# Shaping a minibinder against a Bacteroidota endonuclease

A phenylalanine on a β-strand sits at one side of this binding site, with a helix bearing both charged and greasy side chains nearby. The target is an endonuclease from Bacteroidota, possibly a single domain of it, and the binder is a 63-residue helical miniprotein. Every structure and every effect on binding here comes from computation, not measurement.

Target: MDIFVYILFSIKDDDRFEFGFASDLETRIKAHNQGLSPLTKNFRPWKLFATKKVETRSQAAIMVKDLRRMKSKDGMVIYMLQNDFVVSKE

Starting binder: MSNYEYLARRFVRKRNYPVLSMLINYIIDHEPDFMERLKDAGGELGEAYEVYKRVLARRAAAQ

This is the structural model for those sequences.
């Protein structure tokens, strides 16, 4: 089963990012956009920004923790480029 | 607006040319035609195209 670390950004507020991981990206993004998470509902809609396929939940959790510790969007972008994230074209 | 355009505009606006150059190197490696499509763009994307030309020159010199 594939595990994906994801970065979402808010169309409403382009300085807001959400980080997480899931085995089903489409369902997870849909859940955020349906308002099922209190932390993300007020900044809907959310758009996929980048993903990274990883082998284990432990690897995913470490990457999400690293992303959340970034102090700026610039740091986040550097991290994702250095760690071979795939930037969404859409 | 694509995510590449969003990021390019952001880093031009913030004058963060080191990160813009990293992004451009990534784009060259993953979607090489994208930067060439900006050749006649104005504004922030036009500035990104000028940085792209400098990145290409640096890559050529390193070969």
């Amino acid at each position: 089963m594939d595990i994906f670390v994801y970065i979402l950004f808010s169309i409403k507020d382009d300085d807001r990012f959400e980080f997480g991981f899931a085995s089903d990206l489409e369902t997870r993004i849909k859940a955020h956009n349906q308002g099922l998470s209190p932390l993300t509902k007020n900044f809907r809609p959310w758009k996929l920004f980048a993903t990274k396929k990883v082998e284990t939940r432990s690897q995913a959790a470490i990457m999400v923790k690293d992303l959340r510790r970034m102090k700026s969007k610039d740091g986040m972008v550097i991290y994702m480029l250095q760690n071979d994230f795939v930037v969404s074209k859409e | 607006m694509s995510n590449y355009e969003y990021l390019a505009r952001r880093f031009v606006r913030k004058r963060n040319y080191p990160v813009l150059s990293m992004l451009i190197n990534y784009i060259i490696d993953h979607e090489p035609d994208f930067m060439e499509r900006l050749k006649d763009a104005g504004g922030e994307l036009g500035e990104a195209y000028e940085v792209y030309k400098r990145v290409l020159a640096r890559r050529a010199a390193a070969q």

The binder's first helix lies against that phenylalanine, the target's F49, and reaches its K73, D74 and V77. The second helix covers the target's I78 and L81 and the loop that follows. Each mutant is compared with the parent, the best design up to that point.

## N3Q

The binder's N3, early in helix 1, rests on the target's F49 and hydrogen-bonds to the backbone of L48 and S88. The predicted effect of N3Q on binding is neutral. The longer amide cannot be placed reliably, so its contacts are unknown, and the parent stays.

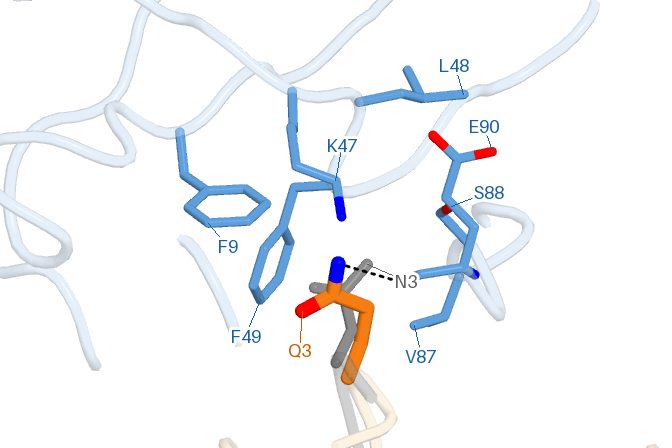
N3Q, with the old side chain in gray, the new one in orange and target residues, including L48, F49 and S88, in blue. Only one of the repeated predictions is pictured each time, with dashes for its possible hydrogen bonds; the text goes by what most predictions agree on, which may be fewer bonds.

## N3D

N3D keeps the shape of the asparagine beside the target's L48, F49 and S88 but adds a negative charge. On this prediction, it would weaken binding. No dependable pose emerges, though aspartate's inability to donate a hydrogen bond to backbone carbonyls may matter.

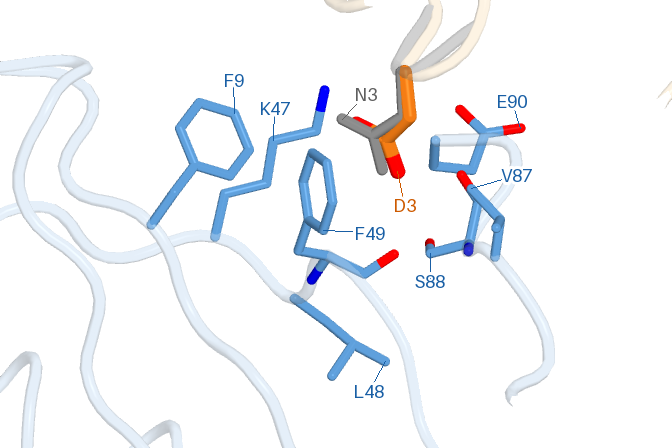
N3D laid onto the parent's pose, near target L48, F49 and S88.

## L7R

One turn along, the binder's L7 also packs against the target's F49. Put simply, L7R is expected to make the binder stick less tightly. Its placement is uncertain, but a charged group probably suits this greasy spot poorly.

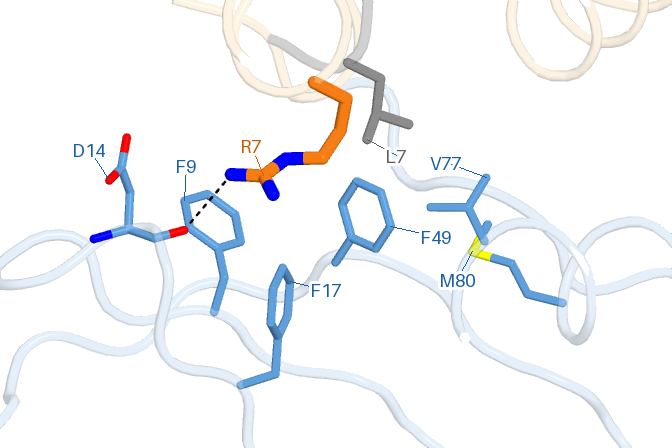
L7R near target F49, V77 and M80.

## K14N

The binder's K14, late in helix 1, only grazes the target's D74. K14N comes out neutral for predicted binding and is not kept. The asparagine makes no lasting contact, suggesting little depends on this position.

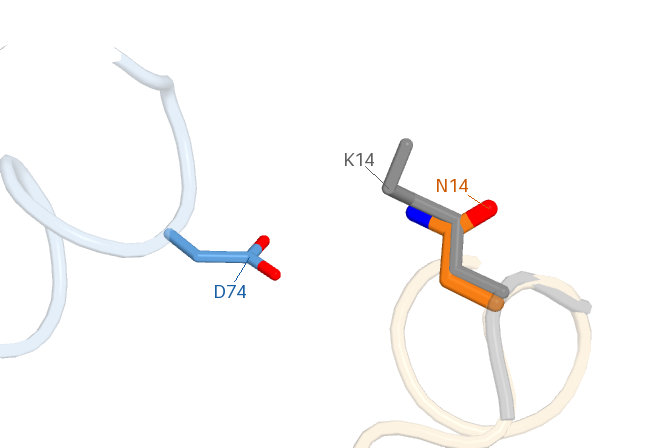
K14N and target D74.

## Y26V

In helix 2, the binder's Y26 lies on the target's L81 and V87 and hydrogen-bonds to the backbone of F85 and V87. Y26V would leave binding about the same, on this prediction. That is surprising for so well connected a ring, and without a trustworthy pose it goes unexplained.

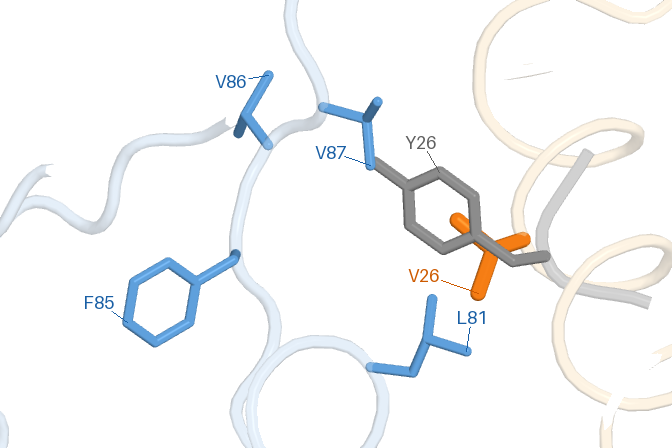
Y26V near target L81, F85 and V87.

## Y26E

Y26E puts an acid in place of the same ring, beside the target's L81, F85 and V87. The binder is expected to stick much as before. Again the pose is unresolved, so this is weak evidence that the tyrosine is dispensable. The starting design remains the parent.

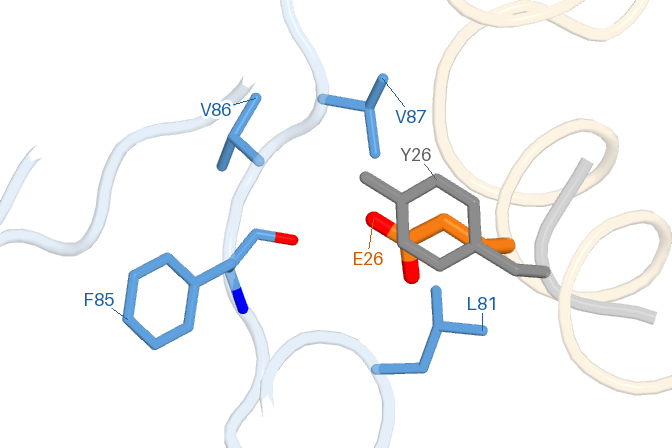
Y26E near target L81, F85 and V87.

## F11Y

The binder's F11, in helix 1, leans on D74 and V77 of the target helix. The computed effect of F11Y is favorable, and it becomes the parent.

The ring keeps its packing and now hydrogen-bonds to D74, while the binder's N16 gives up its own bond to that residue. Binder L23 also settles onto target L81. Tyrosine likely fits because it offers a ring to the valine and a hydroxyl to the acid.

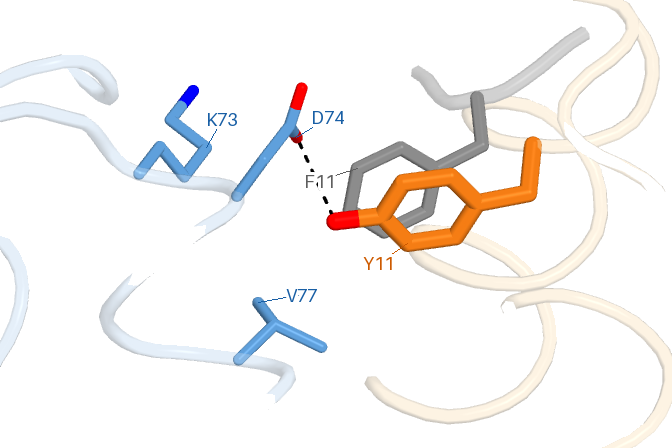
F11Y beside target K73, D74 and V77.

## L7K/Y26K

In this parent, binder L7 touches the target's F49 and V77, while Y26 holds L81, V87 and the nearby backbone. Changing both to lysine would make predicted binding far weaker. There is no reliable pose, and neither replacement is tested alone, although L7R points to charge at position 7 as a suspect.

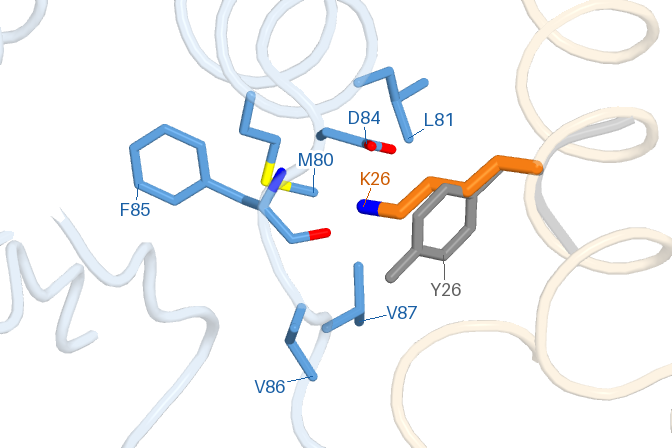
Y26K laid onto the parent's pose, near target L81, F85 and V87.

## V19I

The binder's V19, in helix 2, packs against the target's I78. V19I is expected to make the binder stick more tightly, and it is carried forward.

Isoleucine reaches D74 as well as I78, so its extra carbon probably fills space against the target helix. Elsewhere, binder N3 gains packing on target S88, and binder Y6 gains a hydrogen bond to D14 while losing its packing on K73.

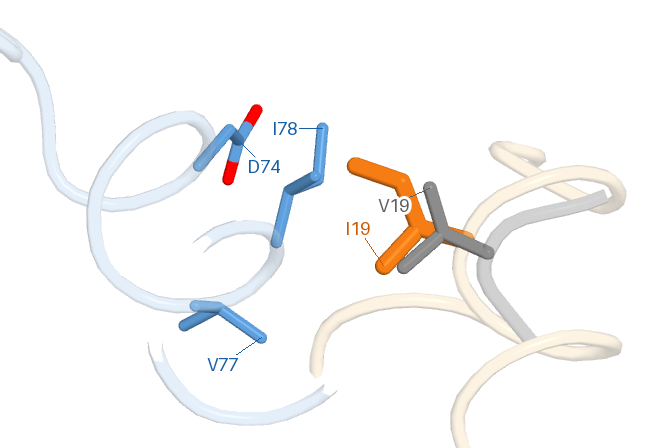
V19I beside target D74, V77 and I78.

## Y11R

The binder's Y11 hydrogen-bonds to the target's D74 and covers both it and V77. Y11R is strongly unfavorable for predicted binding. Arginine could in principle pair with the acid, but no convincing pose appears. The position seems to need a ring against V77 more than a charge opposite D74.

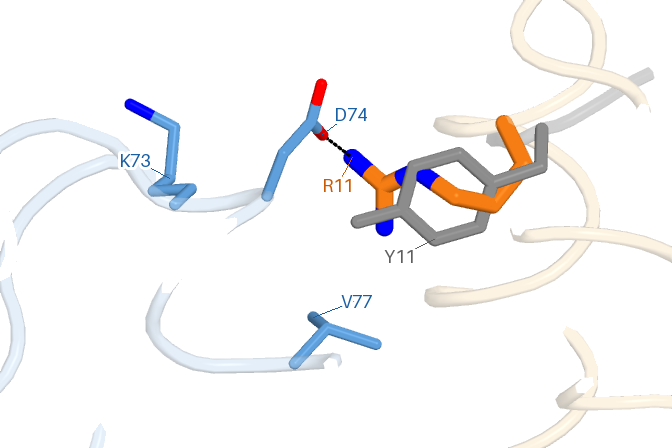
Y11R near target K73, D74 and V77.

## L23P

The binder's L23 sits within helix 2, against the target's L81. On this prediction, L23P would make binding weaker.

Proline still touches L81, but distant contacts shift: binder Y4 moves from target V87 to K89, and binder N3 loses contacts with S88 and the F49 backbone. Proline lacks the backbone NH that a helix needs, so it may distort the scaffold.

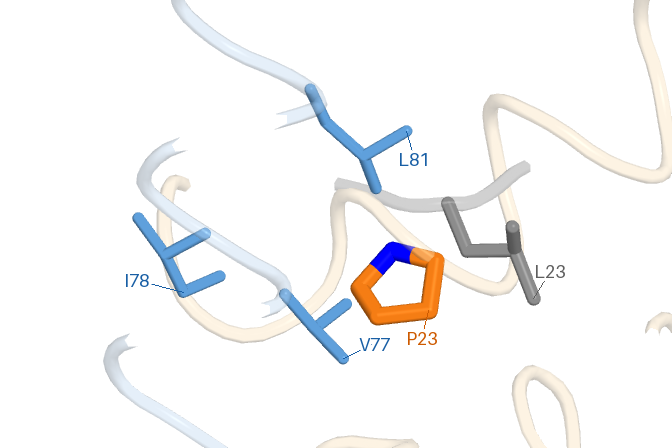
L23P near target V77, I78 and L81.

## Y6R/R10Y

In helix 1, binder Y6 hydrogen-bonds to the target's D14 and K73 and packs on D14 and F49. Binder R10 forms a salt bridge with D74 but lies against the like-charged K73. Y6R/R10Y is expected to tighten the binder's grip, and it becomes the parent.

R6 now rests on the target's F9, albeit near the positive K47, and Y10 lies along K73. Binder S2 picks up target K89, while binder L7 loses V77. Relieving the repulsion with K73 may help, but the credit belongs to the pair.

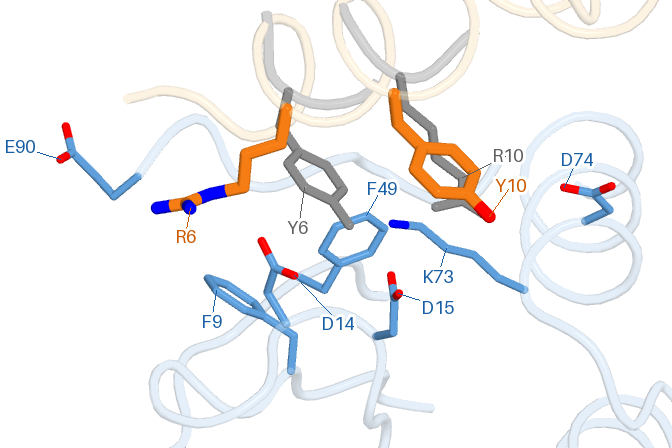
Y6R/R10Y among target F9, D14, F49, K73 and D74.

## I19L/L23Q

Binder I19 covers the target's D74 and I78, and L23 covers L81. The computed effect of I19L/L23Q is very unfavorable. The pose is uncertain, so the cause could be the altered branching at 19, a polar amide facing L81, or both.

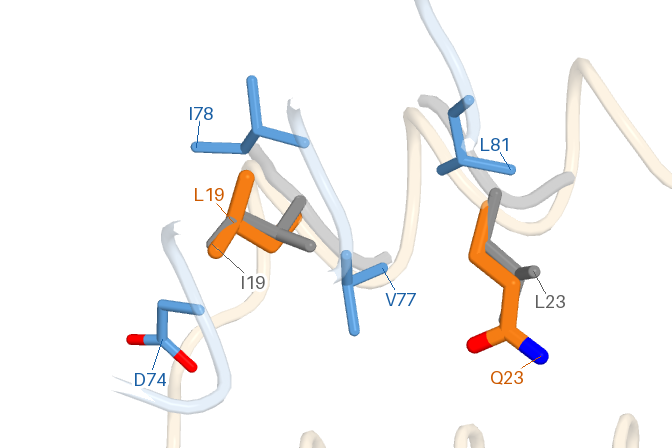
I19L/L23Q near target D74, I78 and L81.

## R6L

The binder's R6 packs against the target's F9, close to K47. R6L would weaken binding, according to the prediction.

Leucine keeps the F9 contact and removes the like-charge encounter, yet binder Y26 loses its packing on V87, and E31 its packing on K89. Arginine's length or polar tip may matter, but the local contacts do not explain the result.

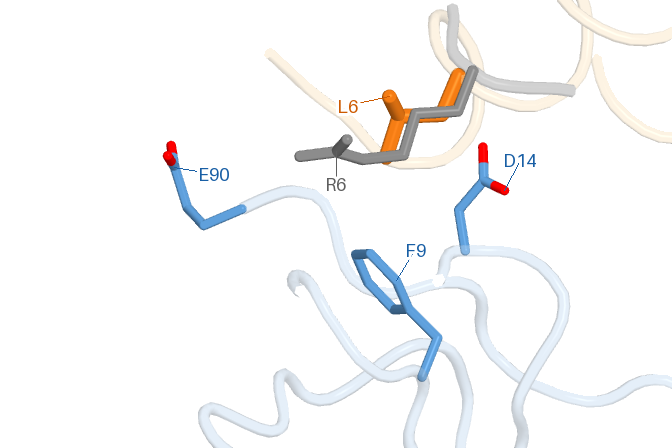
R6L near target F9, D14 and E90.

## R6Y/H30F

This mutant restores tyrosine in place of binder R6, which rests on the target's F9, and changes binder H30, which just brushes D84. R6Y/H30F is expected to stick less tightly.

Y6 recovers its old contacts with the target's D14, K73 and F49, F30 hardly reaches D84, and binder S2 loses K89. The result fits a preference for arginine at 6, though H30F could be responsible.

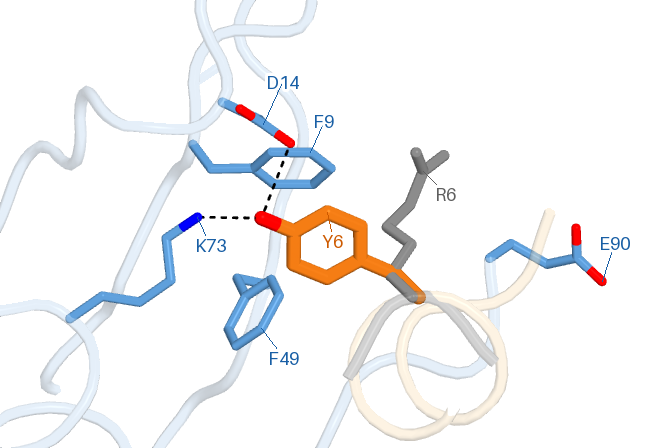
R6Y near target F9, D14, F49 and K73.

## N3F/I19V

Binder N3 still rests on the target's F49 and bonds to the L48 and S88 backbone, while I19 spans D74 and I78. N3F/I19V is strongly unfavorable for predicted binding.

F3 spreads over the target's F9, L48, F49, V87, S88 and E90, but without the asparagine's hydrogen bonds, and binder R6 loses F9. V19 touches only I78. Undoing V19I probably accounts for some of the loss, and the bulky ring may crowd its neighbors.

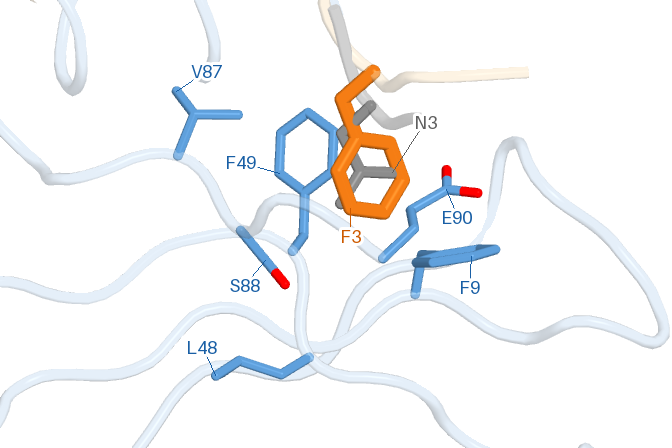
N3F among target F9, L48, F49, V87, S88 and E90.

## N3P/E31Q

Here the replacements are at binder N3, with its F49 contact and backbone hydrogen bonds, and binder E31, a loop residue salt-bridged to the target's K89. On this prediction, N3P/E31Q would strengthen binding, and it is kept.

P3 nestles against F49, V87 and S88, and Q31 touches K89 without the salt bridge. Binder L7 regains V77, M22 gains L81, and Y26 trades packing on V87 for D84. Proline is well tolerated at the start of a helix and may steady this one, but the two replacements cannot be separated.

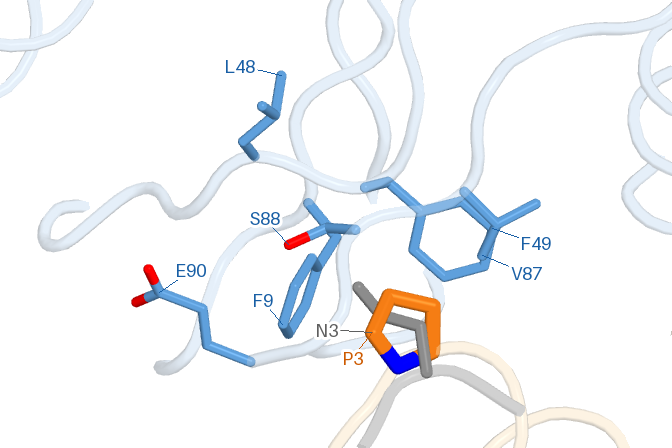
N3P beside target F49, V87 and S88.

## The resulting design

The best design carries N3P/Y6R/R10Y/F11Y/V19I/E31Q. Its predicted binding is far better than the start's, and its interface is modelled with confidence, including a salt bridge from binder R6 to target D14.

Final binder: MSPYERLARYYVRKRNYPILSMLINYIIDHQPDFMERLKDAGGELGEAYEVYKRVLARRAAAQ

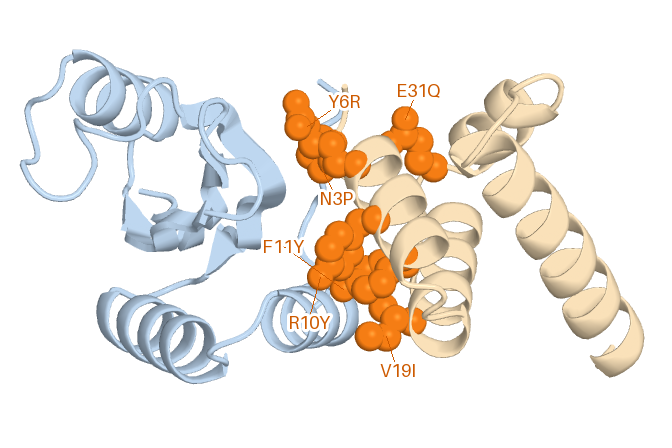
The final complex, with the target in pale blue, the binder in pale orange and side chains that differ from the start as orange spheres.

## What this target wants

The predictions favor a hydrophobic strip with polar groups at its edges. On the binder's first helix, that means leucine at 7 against the target's F49 and V77, and tyrosine at 11 to cover V77 while hydrogen-bonding to D74. Arginine at 6 lies between the target's F9 and D14. Tyrosine at 10 along K73 and a compact proline at 3 on F49 and V87 also feature, each supported only as part of a pair.

On the second helix, the predictions favor isoleucine at 19, with M22 and L23 completing the cover over the target's I78 and L81. Binder Y26 links L81 to the F85 backbone, though its importance is unsettled. Position 14 looks permissive, and the best design does without a salt bridge at 31.

They argue against arginine at binder positions 7 and 11, aspartate at 3, leucine at 6 and proline within helix 2. Less certainly, they also discourage a bulky ring at 3 and a polar residue at 23.